Redesigning a nanobody against a type 1 glutamine amidotransferase-like protein

The target is a type 1 glutamine amidotransferase-like domain-containing protein from Alphaproteobacteria.

Target sequence: GLDAYDLDLRAYFGRPRDLLAELERTRLVWAVGGNAFLLRRAMRQSGFDALAPGLIWAERLVYGGWSAGACVAAPSLRGLELMDDPAVQADGYDPEPVWEGLGLIDAAIVPHYRSDHAEAEAAERAAAFMAARGIPHRTLRDGDVLIQNGETLELHAGRT

Starting nanobody, numbered sequentially along the chain: QVQLQESGGGLVQPGGSLRLSCAASGLGDIPISMSWYRQAPGKERELVATTYHLAGPEQYADSVKGRFTISRDNAKNTVSLQMNSLKPEDTAVYYCNLKGIDDDGIVDYWGQGTQVTVSS

A model of the two together, with the target as the first chain:
């Protein structure tokens, strides 16, 4: 049957060959919340950001995510410093933030927009920042889903 | 070890075409992708197009979609960039990149660059 397990990118820091082998056995990765800048650094330091896009475009791997996991799929994390601290430090992580996103979609993601969530006010500020600078972005209320199907990016609105 | 040599740059009028080539040698590493980047004077280097070692659709910067085509010739270890409908904004040094895995992790290899100038 199907197995679900935690994929801890920290176990793969400096070990991209091991990560590649694991991703080749995996059909779906679901990236969860937290600080988007820490997640993005983990993806750089493990090699996930170099390895996963090719697998995704070859349709050997499906990527999904919530909150931070959605944000890192964008072209850039610029604007998200209004929601998450880019300078947060953690043991074993390289100290410098990675501002480039994975580039899996062509717009920035602002999660928790006008939602019953502690970050809703920060999300409004991030969306305003992006709008003022002409940064393409999509706001997601909790329950909204964005689906990338080939070259098409579709918003499927959830309940309000 | 891995060495990349670009060719095919030059001067062309707006609306014209060029084909860049990048010959790769020393491919002992596990390849992930090959890409073209460009850098105009006083600007940061930007990604133009990527082809992945695994089969799948090539990826393009929005500014070049529909005009540029990246392709790979495995028999010659060559990646090419066909550039059509060129605009003055495409003027830049174009660099070939190979991303791979070696004993030290994820590595990027770069060519020396080839100049493309689009001018009337």
């Amino acid at each position: 049957g199907l197995d679900a397990y935690d994929l801890d990118l920290r176990a793969y820091f400096g070990r991209p060959r091991d990560l590649l082998a694991e991703l080749e056995r995996t059909r779906l990765v679901w990236a969860v919340g937290g600080n988007a800048f820490l997640l993005r650094r983990a993806m750089r330091q493990s090699g996930f950001d170099a390895l996963a896009p090719g697998l995704i475009w070859a349709e050997r791997l499906v990527y999904g995510g919530w909150s931070a996991g959605a944000c890192v799929a964008a072209p850039s994390l610029r604007g998200l410093e209004l929601m998450d601290d880019p300078a947060v430090q953690a043991d074993g992580y390289d100290p410098e933030p990675v501002w480039e996103g994975l580039g899996l979609i062509d717009a920035a993601i602002v999660p928790h927009y006008r939602s019953d969530h502690a970050e809703a006010e920060a999300a409004e500020r991030a969306a305003a920042f992006m709008a003022a600078r002409g940064i393409p972005h999509r706001t997601l209320r909790d329950g909204d889903v964005l689906i990338q199907n080939g070259e098409t990016l579709e918003l499927h609105a959830g309940r309000t | 070890q891995v060495q990349l040599q670009e060719s095919g740059g030059g001067l062309v009028q707006p609306g014209g075409s060029l084909r860049l080539s990048c010959a790769a040698s020393g491919l002992g590493d596990i390849p992930i992708s090959m890409s073209w980047y460009r850098q105009a004077p006083g600007k940061e280097r930007e990604l133009v197009a990527t082809t992945y070692h695994l089969a799948g659709p090539e990826q393009y910067a929005d500014s070049v979609k529909g005009r540029f085509t990246i392709s790979r010739d495995n028999a010659k270890n060559t990646v090419s960039l066909q550039m059509n409908s060129l605009k003055p904004e495409d003027t830049a040094v174009y660099y070939c990149n190979l991303k791979g895995i070696d004993d030290d992790g994820i590595v990027d290899y770069w060519g020396q660059g080839t100049q493309v100038t689009v001018s009337s």

Every structure and binding outcome here is computed, and none comes from a measurement.

Problem: The starting binder is our first reference. Its I32, in CDR1, rests on target A50 and L51, while A55 and G56, in CDR2, graze target W57 and A58. Does I32W+A55M+G56W weaken the interaction?

Solution: Yes, the predicted interaction is far weaker, and the candidate cannot be placed reliably. The larger side chains probably crowd the target's helical surface.

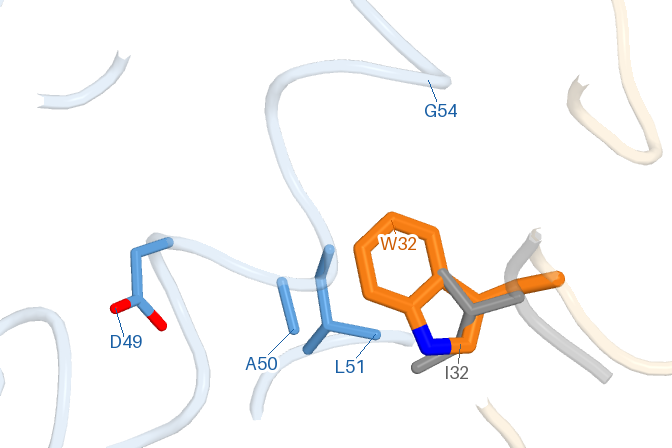
I32W overlaid on the reference pose near target A50 and L51, with the old side chain gray, the new one orange and target residues blue. These views use one predicted model apiece and draw its polar contacts as dashes; the discussion ignores those that don't recur across predictions.

Problem: Binder P57 and Q59, in CDR2, both lean on target W57. Is binding preserved, improved or reduced following P57I+Q59W?

Solution: Reduced, the prediction says. Binder W59 still meets target W57, but I57 shifts to target A58, and nearby contacts rearrange. The added bulk may displace the loop.

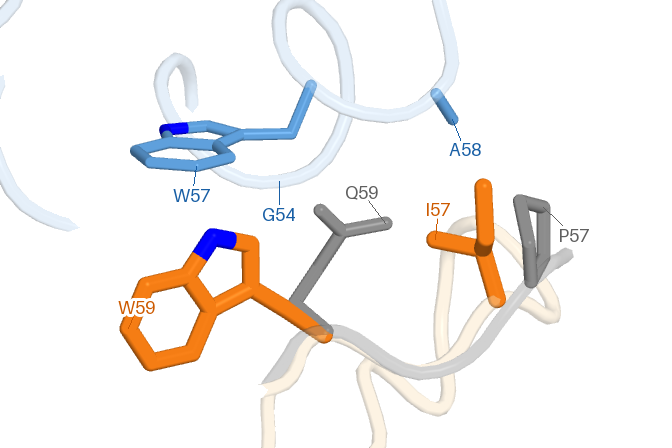
P57I+Q59W near target W57 and A58, with the old binder overlaid on the new pose.

Problem: Binder Y52, in CDR2, covers target P53, G54 and W57, and I101, in CDR3, meets target R17 and L51. What verdict would you give Y52V+I101T?

Solution: Unfavourable; predicted binding falls sharply. No dependable pose emerges, plausibly because smaller side chains remove packing from both patches at once.

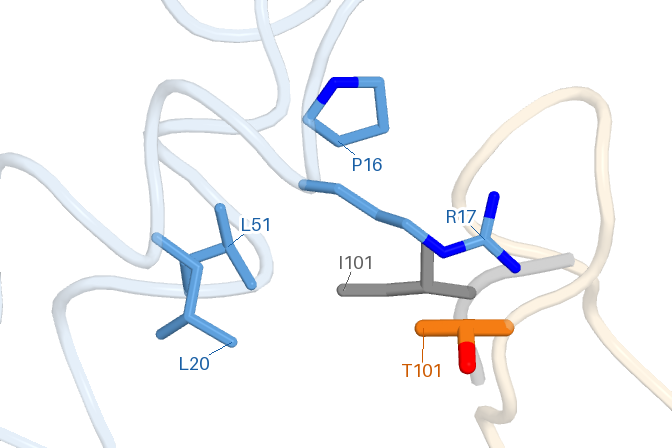
I101T overlaid on the reference pose near target R17 and L51.

Problem: Binder L54, in CDR2, touches target L55, and I101 touches target R17 and L51. Would you expect L54V+I101L to loosen the binder's hold?

Solution: No, the modelled hold tightens, and this candidate becomes the reference. V54 meets target L55 and R60, while L101 meets target P16 and R17. Both stay hydrophobic, so a better match of shape is the likely reason.

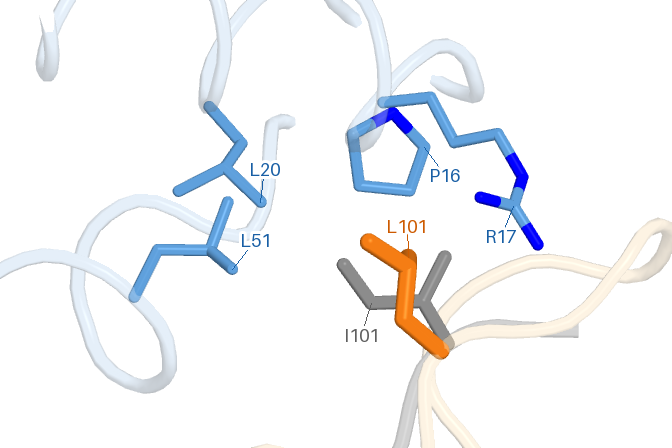
I101L beside target P16, R17, L20 and L51.

Problem: Binder V54 sits against target L55 and R60, and Q59 against target W57. True or false: V54F+Q59Y would outperform the reference.

Solution: False, it is predicted to underperform badly. No reliable pose is found, and one or both rings may be too large for the space.

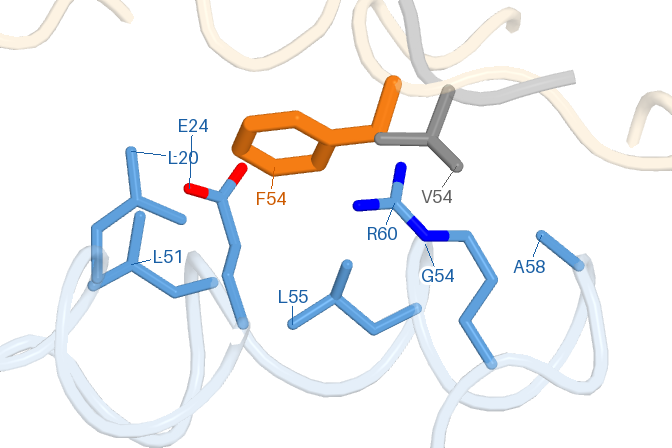
V54F among target L20, L55 and R60.

Problem: Binder G28, in CDR1, has no stable target contact, and A55 just brushes target A58. Does G28T+A55G weaken the interaction?

Solution: No, the predicted interaction tightens, and both replacements join the reference. T28 finds no steady partner, G55 grazes target G54 and A58, and binder V54 gains packing on target G54. Glycine may let CDR2 settle closer.

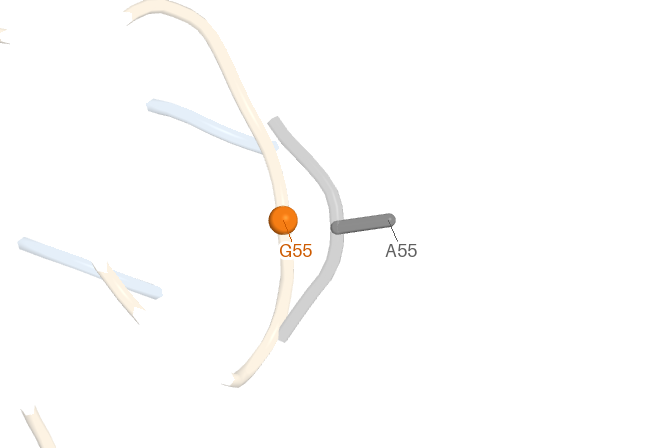
A55G in the binder, with no target residue near enough to draw.

Problem: Binder H53, in CDR2, has no stable target contact, P57 lies on target W57, and G105, in CDR3, grazes target P16. Is binding preserved, improved or reduced following H53Y+P57A+G105E?

Solution: Improved in the prediction, making this the reference. A57 reaches target W57 and A58, while Y53 and E105 add no contacts. Binder D103 loses its salt bridge to target R17, but D104 gains packing on target P16 and a hydrogen bond to the target R17 backbone. Alanine may seat CDR2 better, though its share cannot be separated.

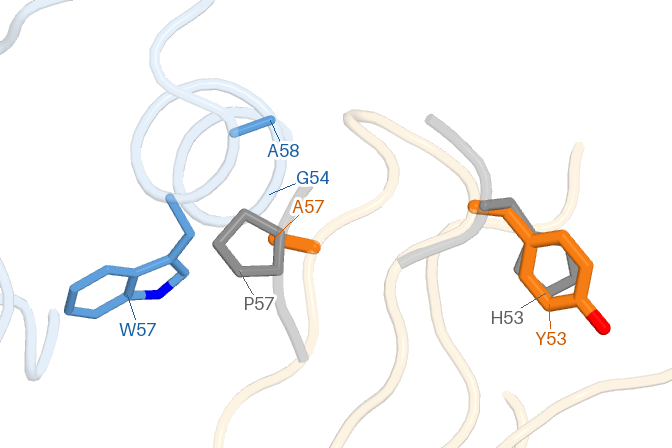
P57A+H53Y near target W57 and A58, with the old binder overlaid on the new pose.

Problem: Binder D29, in CDR1, forms a salt bridge with target R17, and Y52 covers target P53, G54 and W57. What verdict would you give D29Y+Y52H?

Solution: Unfavourable; computed binding goes down. Y29 has no steady partner, and H52 keeps only target P53 and G54. A new hydrogen bond from binder Q59 to target W57 apparently cannot repay the lost charge pair and packing.

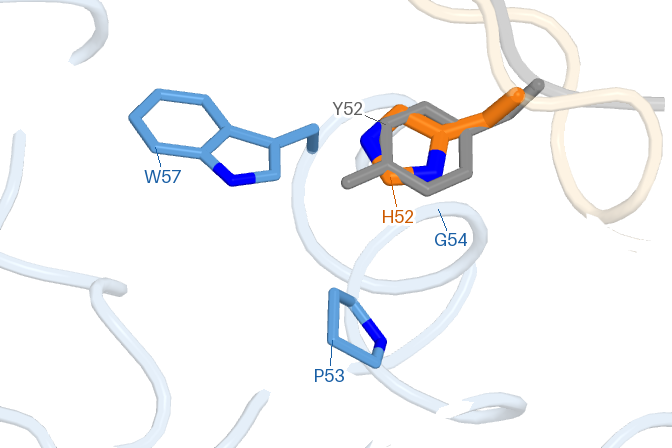
Y52H beside target P53, G54 and W57.

Problem: Binder D29 pairs with target R17, while D104 rests on target R15 and P16 and hydrogen-bonds to the R17 backbone. Would you expect D29A+D104P to loosen the hold?

Solution: Yes, the predicted hold loosens. A29 loses contact, P104 moves to target G14, and binder D103 takes over the hydrogen bond. With that bond replaced, the missing salt bridge is a plausible cause.

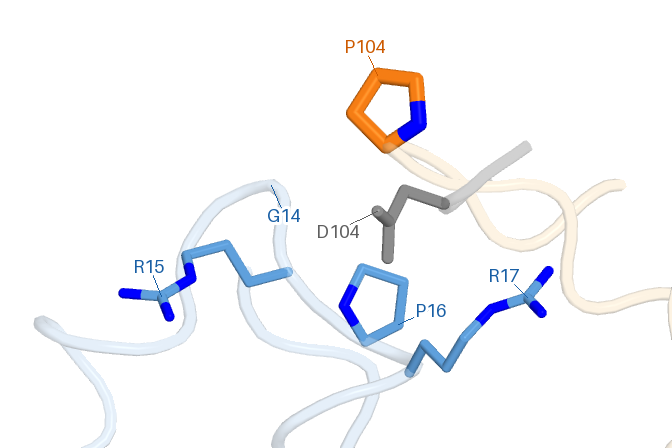
D104P beside target G14, R15, P16 and R17.

Problem: In CDR3, binder D102 has no stable target contact, and D103 only grazes target R17. True or false: D102E+D103G would outperform the reference.

Solution: False, the two roughly tie in the prediction, so the reference stays. E102 and G103 remain peripheral. Binder D104 loses its hydrogen bond, which suggests that bond is dispensable.

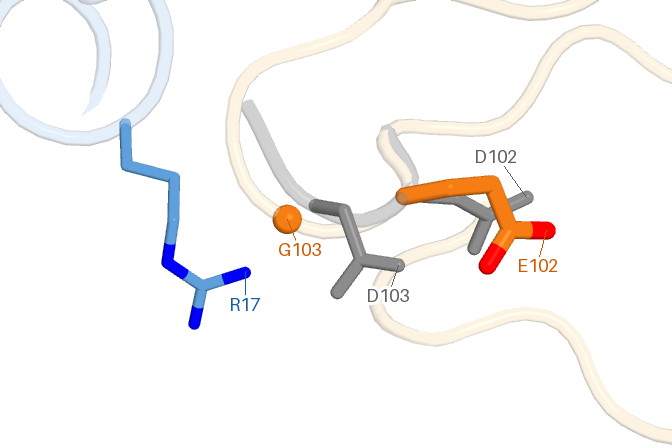
D102E+D103G near target R17.

Problem: Binder D103 skims target R17, and V107, also in CDR3, has no steady partner. Does D103G+V107L weaken the interaction?

Solution: No, the modelled interaction is essentially unaffected. The binder's G103 backbone hydrogen-bonds to target R17, perhaps offsetting the contacts D104 loses with target P16 and R17.

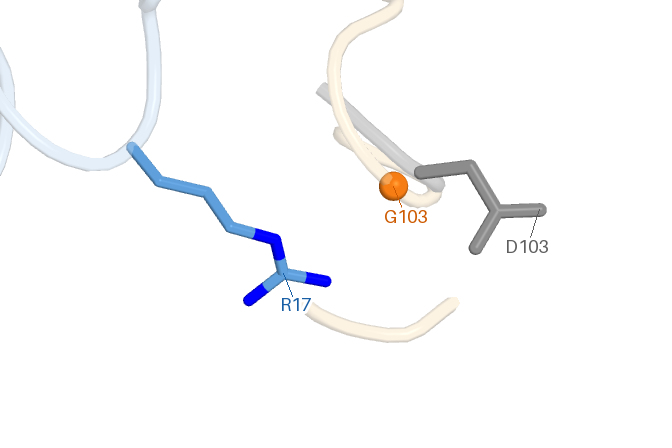
D103G near target R17.

Problem: Binder D29 pairs with target R17, I32 meets target A50 and L51, and A57 meets target W57 and A58. Is binding preserved, improved or reduced following D29G+I32M+A57L?

Solution: Greatly reduced, by prediction. The salt bridge disappears, M32 keeps only target L51, and L57 keeps only target W57. Binder Y52 and Q59 both come away from target W57. As with isoleucine earlier, a larger residue at binder position 57 may shift CDR2, here on top of losses in CDR1.

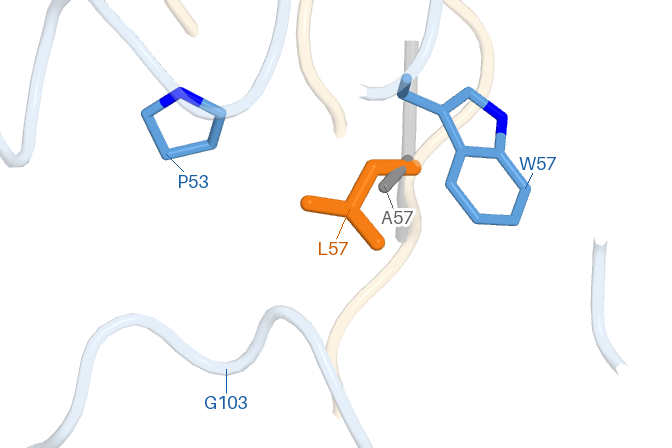
A57L near target P53, W57 and G103, with the old binder overlaid on the new pose.

Problem: Binder G100, in CDR3, has no stable target contact, and D103 brushes target R17. What verdict would you give G100A+D103G?

Solution: Neutral; predicted binding is flat. A100 finds no partner, and the binder's G103 backbone bonds to target R17 as D104 loses contacts, apparently an even trade.

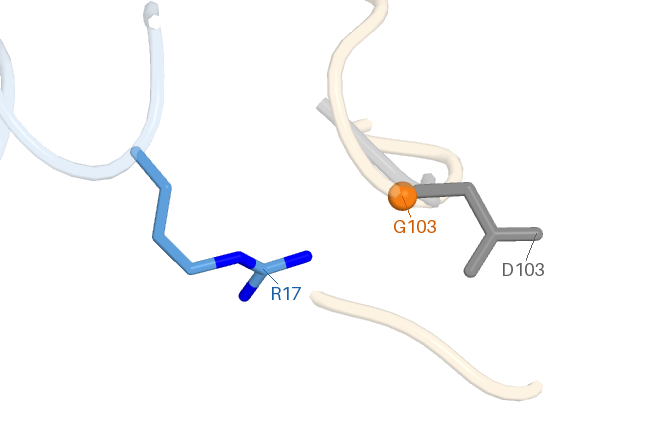
D103G beside target R17.

Problem: In CDR3, binder K99 lies against target A50, and D108 has no steady partner. Would you expect K99I+D108N to loosen the hold?

Solution: No, the computed hold is about the same. I99 only grazes target A50 and N108 stays uninvolved, so the lysine's packing probably contributes little.

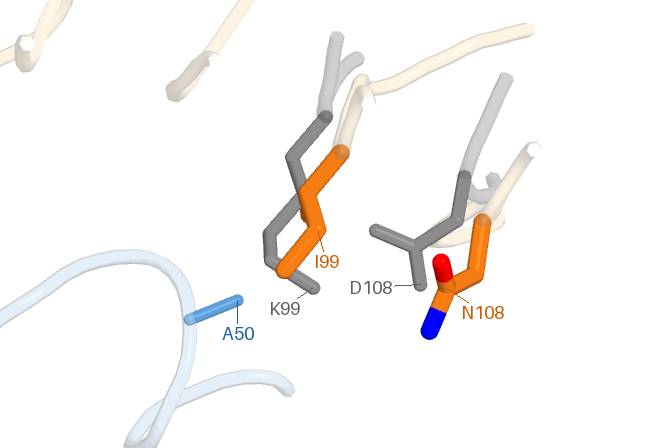
K99I+D108N near target A50.

Problem: Binder I32 touches target A50 and L51, and L101 touches target P16 and R17. True or false: I32L+L101M would outperform the reference.

Solution: False, it is predicted to underperform. L32 loses target A50. M101 adds target L20, but binder I30 loses that same residue. Leucine and methionine at binder position 32 both miss target A50, suggesting that isoleucine's branching suits this spot.

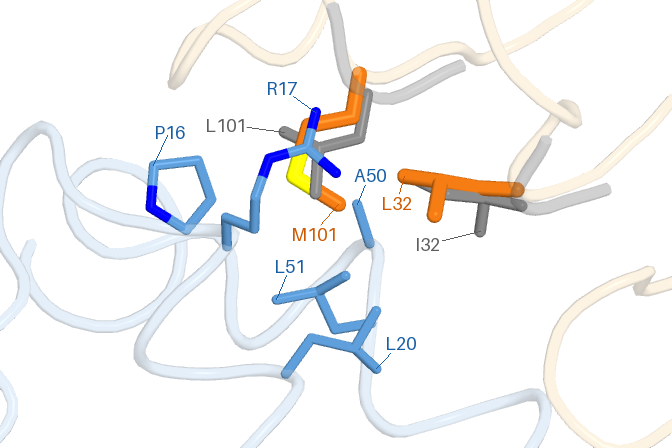
I32L+L101M among target P16, R17, L20, A50 and L51.

Problem: Binder E58, in CDR2, has no stable target contact, and D103 lightly touches target R17. Does E58T+D103G weaken the interaction?

Solution: No, the predicted interaction hardly changes. T58 has no partner either, and the binder's G103 backbone bond to target R17 again seems to stand in for lost D104 contacts.

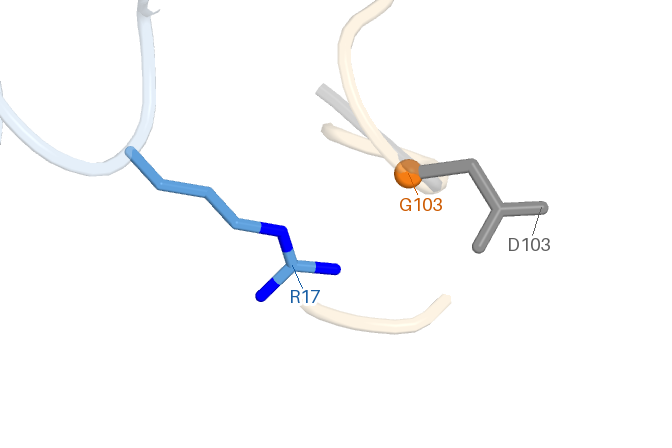
D103G shown with target R17.

Problem: In CDR3, binder L101 meets target P16 and R17, and I106 meets target P16 and A50. Is binding preserved, improved or reduced following L101I+I106V?

Solution: Preserved in the prediction. Both keep their partners, and binder D104 trades its hydrogen bond for a salt bridge with target R17. Similar branched side chains seem interchangeable here, hinting that L54V mattered more than I101L earlier.

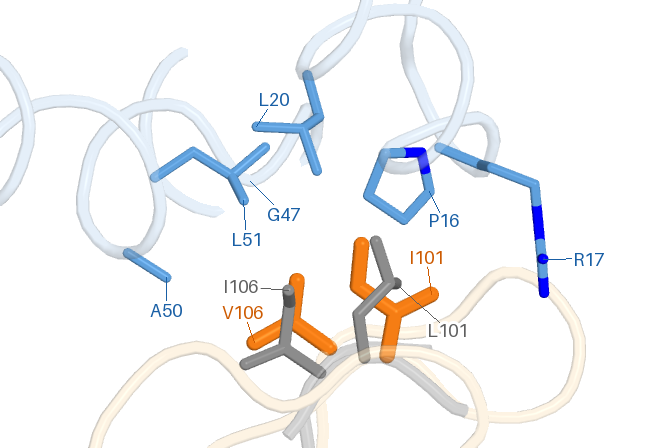
L101I+I106V near target P16, R17 and A50.

Problem: Binder Y52 covers target P53, G54 and W57, and L101 lies on target P16 and R17. What verdict would you give Y52F+L101S?

Solution: Unfavourable; predicted binding goes down. F52 keeps the tyrosine's partners, but S101 only skims target R17, and binder I30 and D104 lose contacts too. Lost hydrophobic bulk at position 101 is the likelier cause, though neither replacement is tested alone.

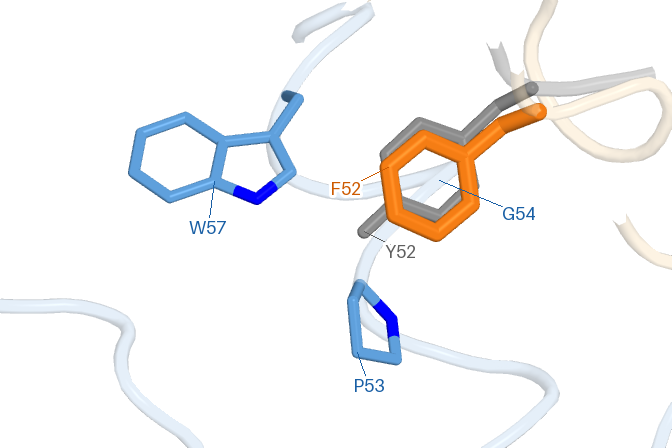
Y52F beside target P53, G54 and W57.

The best design carries G28T+H53Y+L54V+A55G+P57A+I101L+G105E. It is predicted to bind far better than the start, with moderate confidence in the modelled interface.

Final sequence: QVQLQESGGGLVQPGGSLRLSCAASGLTDIPISMSWYRQAPGKERELVATTYYVGGAEQYADSVKGRFTISRDNAKNTVSLQMNSLKPEDTAVYYCNLKGLDDDEIVDYWGQGTQVTVSS

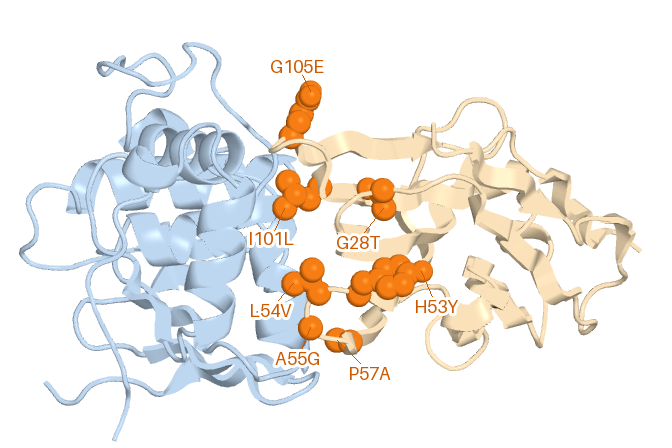
The final complex, with the target pale blue, the binder pale orange and side chains that differ from the start as orange spheres.

Because replacements always come in groups here, lessons about single positions are inferences. Along the target's helical stretch from A50 to A58, the predictions favour isoleucine at binder position 32, a tyrosine-like ring at 52, and a compact CDR2 with V54, G55 and A57, keeping Q59 against target W57. Around target P16 and R17, they favour an acidic residue at binder position 29 and branched hydrophobic residues at 101 and 106. Binder positions 58, 99, 100, 102, 103, 107 and 108 tolerate the replacements tried. The predictions argue against adding bulk to the contacting face of CDR2, reshaping I32, removing the D29 salt bridge, or putting a small polar residue at 101.